Student: The target is a thioesterase domain-containing protein from Gammaproteobacteria: MKNSNFNDDIGLALVGMVDDQYVVELMVEERHKNVNGTVHGGVLCTILDAAMARAYFGSLPEEKRLGVTLEMKINFLKPSTAGKLVGYGVLTNGTRRTGFVEGVIKNEAGQLVAKASGTMMLLAQVEA

The starting design is a 63-residue minibinder: SREELYRLLRRYVAEQLGRPELAALPPDYPGASFRLKGDRFYAYQEGRPEIEYPVADLLAAIQ

Predicted structure:
Amino acid sequence: MKNSNFNDDIGLALVGMVDDQYVVELMVEERHKNVNGTVHGGVLCTILDAAMARAYFGSLPEEKRLGVTLEMKINFLKPSTAGKLVGYGVLTNGTRRTGFVEGVIKNEAGQLVAKASGTMMLLAQVEA
Amino acid sequence: SREELYRLLRRYVAEQLGRPELAALPPDYPGASFRLKGDRFYAYQEGRPEIEYPVADLLAAIQ
């Protein structure tokens, strides 16, 4: 499943499925930071959304990989100012059209930067 | 790290399959995918059976 233009523009790298978690990475740059010098919450949300969505959609046949995030709740736990951020997404419960997913972001020291839970939904396909 | 191991194994296996370009593409590029789980590495190509490799065998071959 191709990376989105927005994720590419922000510099999000897709790693892949490792130990049943979908892994993504972002190298922190100045353009990711808010006026306080820490990584913008929207950037952390983007990392989590990509990892969590691909944990569900990436496990499906290619013709069924069209869907949306219905909801996400994020806890921002530790500020980040530099280095690599790693997002991990995991499918915790899946149905035919929905997936309950969880995600975390860790820094290079392995510390938890943010965590999230959310619901992904498949969009209807016109032809199978 | 497990992520660095994933990337190393993916590059090596993509080369062995005659598809070195897969190492630079998204990990779930259409028609091909790779995954690392425990001490096994898996390579899938559309139209072919999934191949399972012991990680230890791949590491020995890379050295």
């Amino acid at each position: 499943m191709k990376n989105s233009n927005f994720n590419d523009d922000i510099g999000l790298a897709l790693v892949g499925m490792v130990d049943d978690q979908y892994v993504v990475e972002l190298m922190v740059e100045e353009r990711h930071k808010n006026v306080n010098g820490t990584v913008h919450g929207g950037v952390l949300c983007t990392i989590l959304d990509a990892a969590m969505a691909r944990a569900y959609f990436g496990s499906l046949p290619e013709e069924k990989r069209l869907g949306v995030t219905l909801e996400m709740k994020i806890n921002f736990l530790k500020p980040s100012t530099a280095g690599k951020l790693v997002g991990y997404g995991v499918l915790t419960n899946g149905t035919r059209r929905t997936g309950f997913v969880e995600g975390v972001i860790k820094n290079e020291a392995g510390q938890l930067v943010a965590k999230a839970s959310g619901t992904m939904m498949l969009l209807a396909q016109v032809e199978a | 790290s497990r992520e660095e191991l994933y990337r190393l194994l993916r590059r090596y296996v993509a080369e062995q399959l005659g598809r070195p370009e897969l190492a630079a593409l998204p990990p779930d590029y259409p028609g091909a995918s790779f995954r690392l789980k425990g001490d096994r590495f898996y390579a899938y190509q559309e139209g072919r059976p999934e191949i399972e490799y012991p990680v230890a065998d791949l590491l020995a071959a890379i050295q």

How does it sit on the target?

Tutor: Every structure and outcome here is a computed prediction, untested by experiment. The binder's first strand pairs with a target strand, L36 making backbone hydrogen bonds to target M17 and D19. Nearby, binder R2 and K37 form salt bridges with target D19 and D20, respectively. From the first helix, Y6 rests on target V15, G16 and V18, E3 meets target V15, V23 and Y88, and R7 pairs with target E25. A binder loop adds contacts through P27, D28 and P30.

Student: What does K37L do in the binder's first strand?

Tutor: It gives a much poorer predicted binder. Lysine lies against target D20 and pairs with its charge, whereas leucine only leans on target D19. A hydrocarbon side chain probably suits this acidic loop badly.

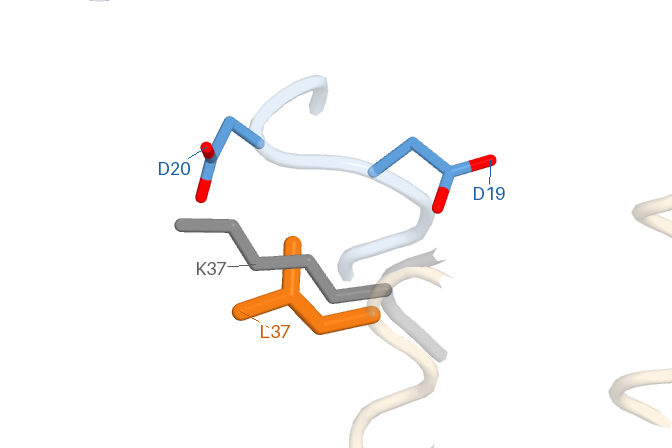
K37L beside target D19 and D20, with the old side chain gray, the new one orange and target residues blue. The close-ups each come from a single predicted structure, whose polar contacts are dashed; the text follows the consensus of the predictions, so the two can differ.

Student: And L36N, next door?

Tutor: This variant is also a far poorer predicted binder. Leucine pairs its backbone with the target and touches target V18, but with asparagine no reliable pose emerges. A small polar side chain may support the strand pairing less well.

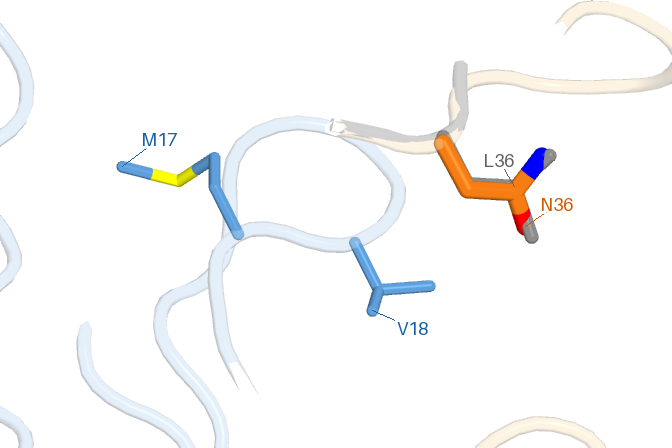
L36N with target M17 and V18.

Student: What about R7K+L25E, in the first helix and the loop?

Tutor: The pair makes a better predicted binder and becomes the parent, the design that further swaps build on. K7 keeps the salt bridge to target E25 and adds contact with target V15. Binder position 25 has no lasting contact before or after. The pose shifts, letting binder R10 hydrogen-bond to the backbone of target V15. Neither swap can be credited alone.

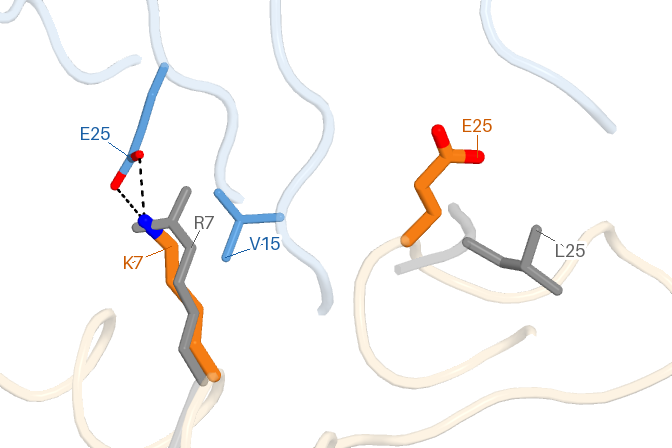
R7K+L25E with target V15 and E25.

Student: How does L36Y fare in the first strand?

Tutor: It is a poorer predicted binder than the parent. Tyrosine keeps the backbone hydrogen bonds to target M17 and D19, so the contacts leave the decline unexplained.

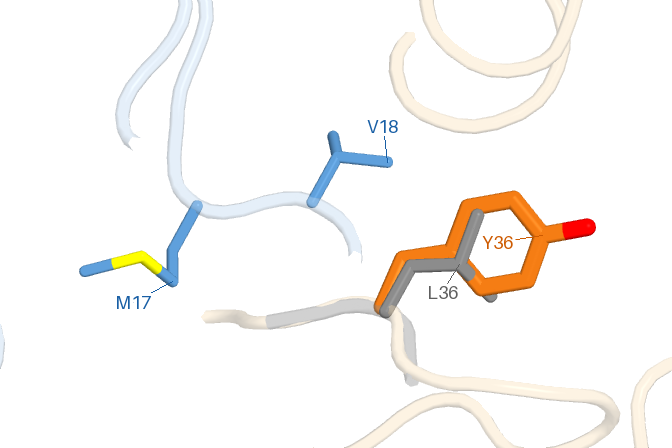
L36Y with target M17 and V18.

Student: And P26N+P54R, in the loop and third strand?

Tutor: Predicted binding is about the same, so the parent stays. P26 rests against target L14, while N26 hydrogen-bonds to that residue's backbone and touches target N3. Position 54 has no stable target partner either way. Binder Y29 and P30 lose contacts, so gains and losses may cancel.

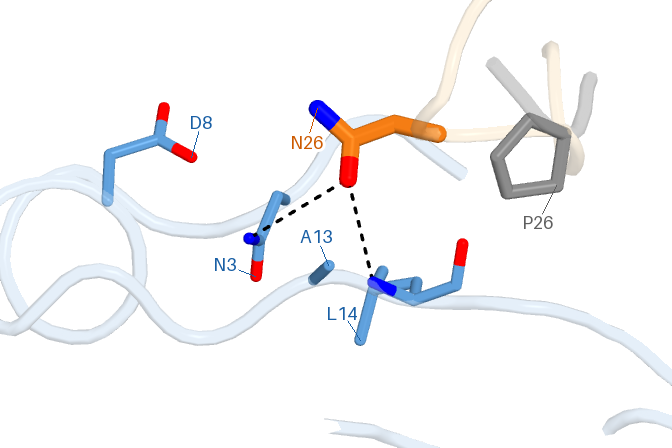
P26N, with the old binder overlaid on the new pose, near target N3, D8, A13 and L14.

Student: What happens with Y6Q in the first helix?

Tutor: The result is a much poorer predicted binder. Tyrosine covers target V15, G16 and V18, and the glutamine variant cannot be placed with confidence. Glycine has no side chain, so it plausibly leaves a shallow hollow that a flat ring fills better than a flexible amide.

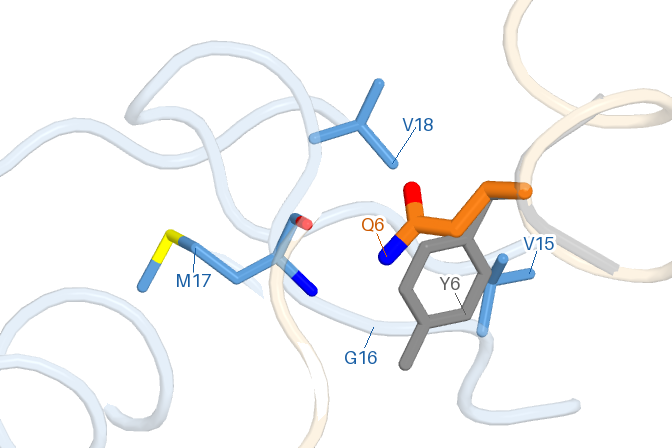
Y6Q, overlaid on the earlier design's pose, with target V15, G16, M17 and V18.

Student: What about K37A?

Tutor: Alanine makes a poorer predicted binder. It gives up the salt bridge to target D20 and only grazes target D19, while binder D28 and P30 also lose contacts. Since both leucine and alanine fall short, the missing charge is a likelier cause than size.

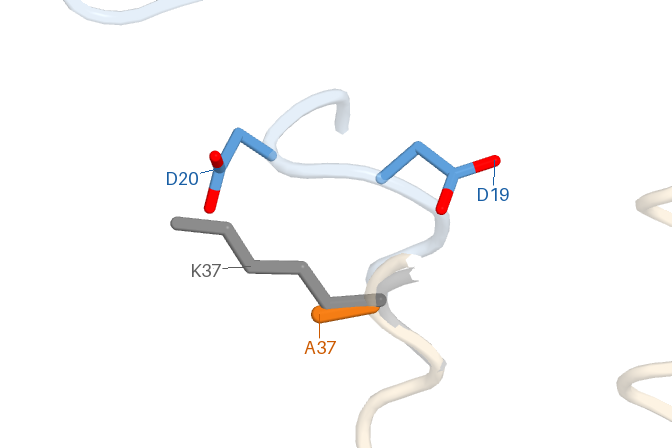
K37A with target D19 and D20.

Student: And E3I, near the start of the first helix?

Tutor: That is a better predicted binder, and it is carried forward. Glutamate touches target V23 and hydrogen-bonds to target Y88, whereas isoleucine nestles against both. The valine and aromatic ring seem to reward a nonpolar neighbor more than that hydrogen bond.

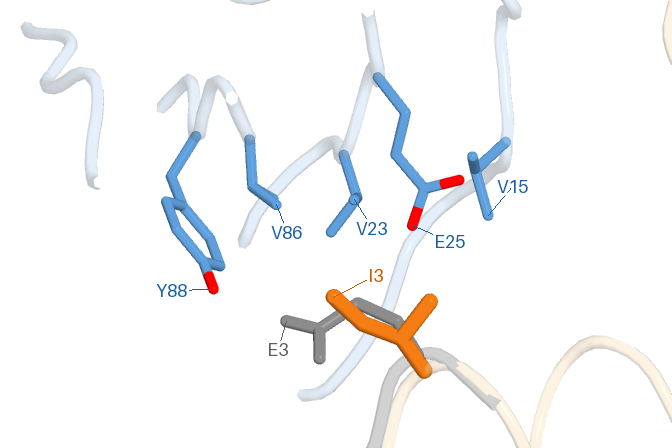
E3I among target V15, V23, E25, V86 and Y88.

Student: What does A24I do in the loop?

Tutor: It yields a better predicted binder, now the parent. Neither side chain holds a contact with the target. However, binder E25 gains a hydrogen bond to target Y22 and a salt bridge to target R54, and the backbone of binder P27 also bonds to R54. The branched isoleucine may act indirectly, shaping the loop so that its neighbors reach the target.

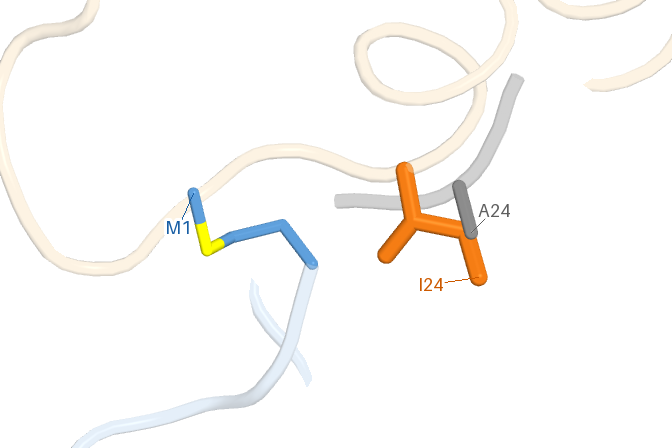
A24I with target M1.

Student: How about R2N in the first helix?

Tutor: This one is a far poorer predicted binder. The salt bridge to target D19 becomes a hydrogen bond, and binder E25 loses its hold on target L14, Y22 and R54. A short neutral amide apparently cannot replace arginine's reach and charge.

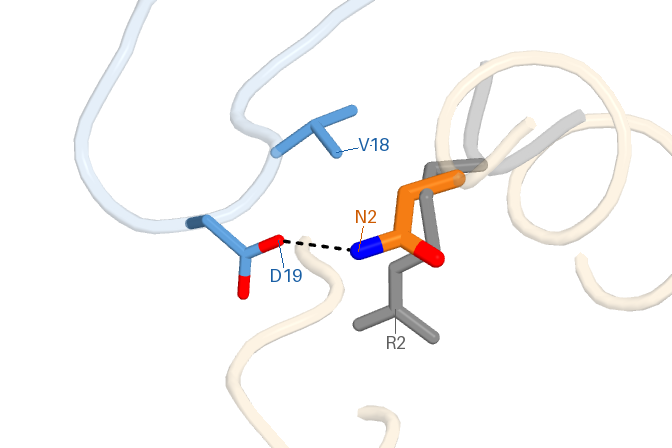
R2N with target V18 and D19.

Student: And E25P+P26D in the binder's loop?

Tutor: Together they give a poorer predicted binder. Glutamate engages target L14, Y22 and R54, but proline merely brushes target L14 and V15. The backbone bonds from binder positions 26 and 27 to R54 disappear too, and D26 finds no regular partner. The loop probably loses its fit, though either swap could be responsible.

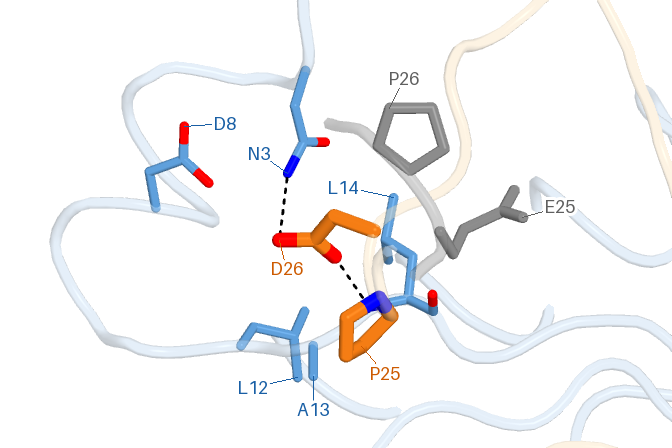
E25P+P26D, with the old binder overlaid on the new pose, near target N3, D8, L12, A13 and L14.

Student: What comes of K7R+A32V, in the first helix and first strand?

Tutor: A much poorer predicted binder. Arginine keeps lysine's contacts with target V15 and E25 but sits near the positive target K84. Position 32 has no persistent contact in either form. The pose shifts, and binder E25 loses its bonds to target Y22 and R54. Charge repulsion may contribute, but an effect of valine on the binder's fold cannot be excluded.

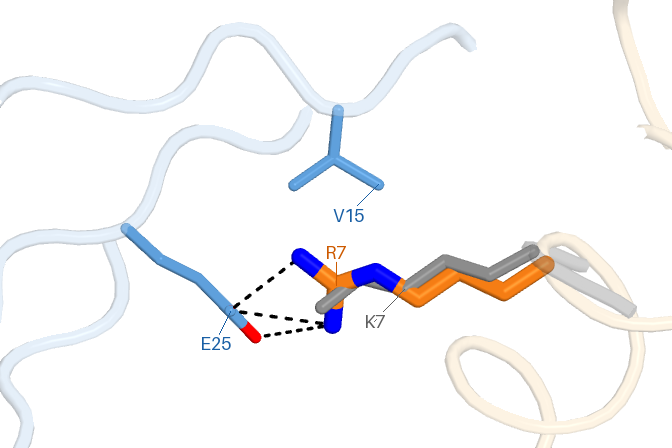
K7R with target V15 and E25.

Student: What about the binder swap E25I?

Tutor: It is a poorer predicted binder. Isoleucine keeps none of glutamate's contacts with target L14, Y22 and R54, and binder P27 and Y29 lose hydrogen bonds as well. This single swap suggests that the carboxylate helps fasten the loop to the target's tyrosine and arginine.

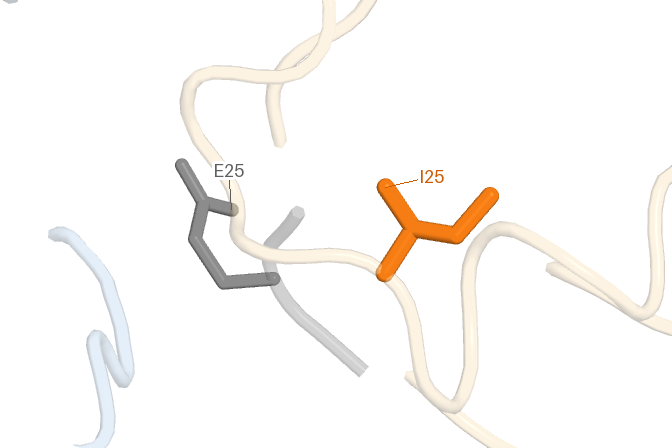
E25I, with the old binder overlaid on the new pose and no target residue near enough to draw.

Student: And I3S in the first helix?

Tutor: Serine leaves a poorer predicted binder. Where isoleucine sits against target V23 and Y88, serine just skims target V15, V23 and E25. The binder's loop also loses bonds to target Y22 and R54. Like the comparison with glutamate, this points to a preference for nonpolar bulk.

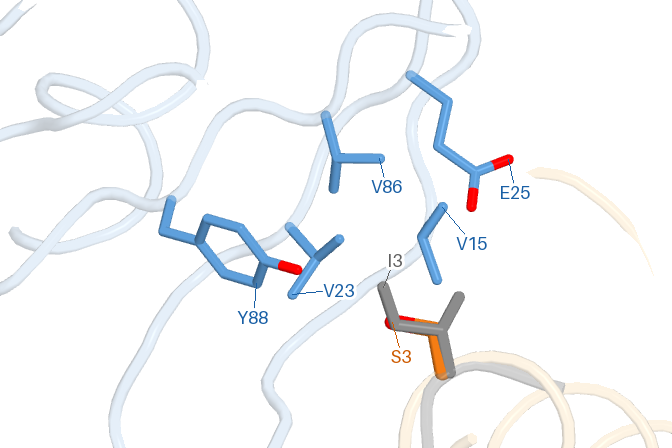
I3S among target V15, V23, E25, V86 and Y88.

Student: How does G38S do, just after the first strand?

Tutor: The variant is a poorer predicted binder. The backbone hydrogen bond to target D19 survives, but binder E25 parts from target L14, Y22 and R54. Local contacts don't explain this, though glycine may allow a turn shape that serine resists.

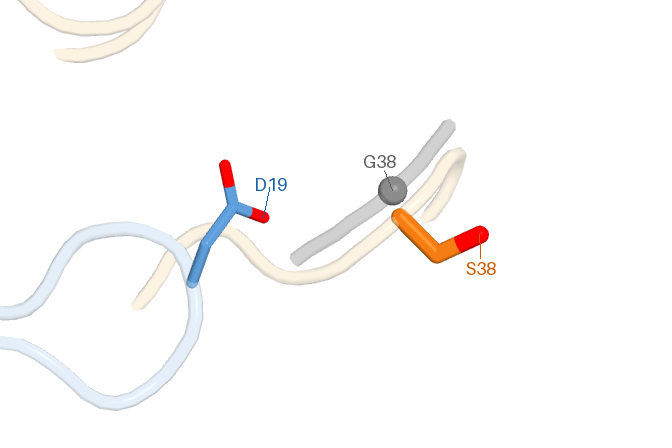
G38S with target D19.

Student: What about K37N?

Tutor: Asparagine gives a poorer predicted binder. It scarcely reaches target D19 and D20, and the salt bridge is gone. Binder P26 and Y29 gain contacts while binder E25 loses its partners. Polarity alone seems no substitute for lysine's long, charged side chain.

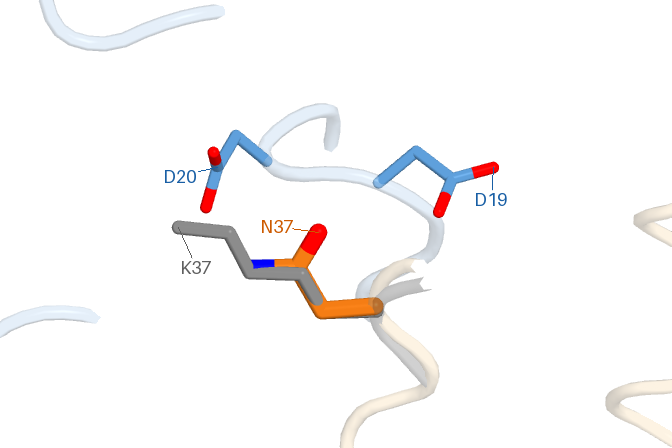
K37N with target D19 and D20.

Student: And P27I in the loop?

Tutor: It is a comparable predicted binder, and the parent is kept. Isoleucine preserves the backbone hydrogen bond to target R54 and adds contact with target N3. A bond made through the backbone may be why this side chain can change.

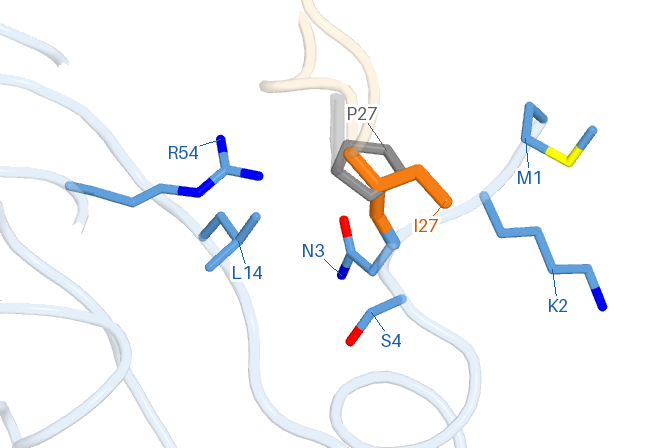
P27I with target M1, K2, N3, S4, L14 and R54.

Student: Which design is best overall?

Tutor: The one carrying E3I+R7K+A24I+L25E, a far better predicted binder than the start, with a confidently modelled interface: SRIELYKLLRRYVAEQLGRPELAIEPPDYPGASFRLKGDRFYAYQEGRPEIEYPVADLLAAIQ

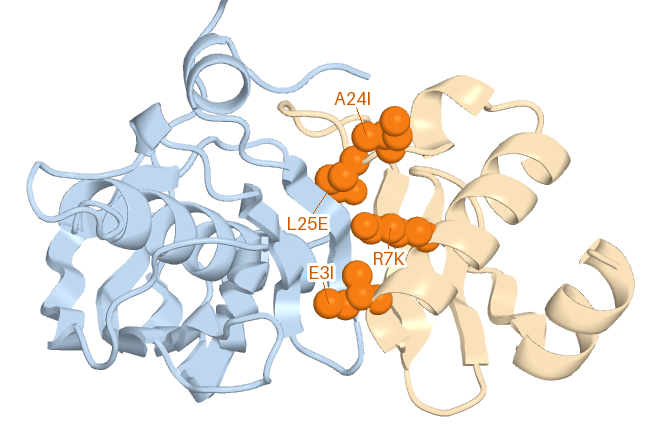
The final complex, with the target pale blue, the binder pale orange and the side chains that differ from the start as orange spheres.

Student: So what does this target want from a binder?

Tutor: The predictions favor long, positive side chains at binder positions 2 and 37, facing target D19 and D20. Beside them, leucine at 36 and glycine at 38 are preferred for the backbone pairing. The first helix does best with an aromatic ring at 6 over target V15 through V18, and nonpolar bulk at 3 against target V23 and Y88. Lysine at 7 appears to suit target V15 and E25, although it never changes alone.

In the binder's loop, they favor glutamate at 25 for target Y22 and R54, apparently helped by isoleucine at 24, while position 27 shows some tolerance. They weigh against neutralizing positions 2 or 37, putting polar side chains in place of I3 or Y6, replacing L36 or G38, and removing the loop's acid at 25.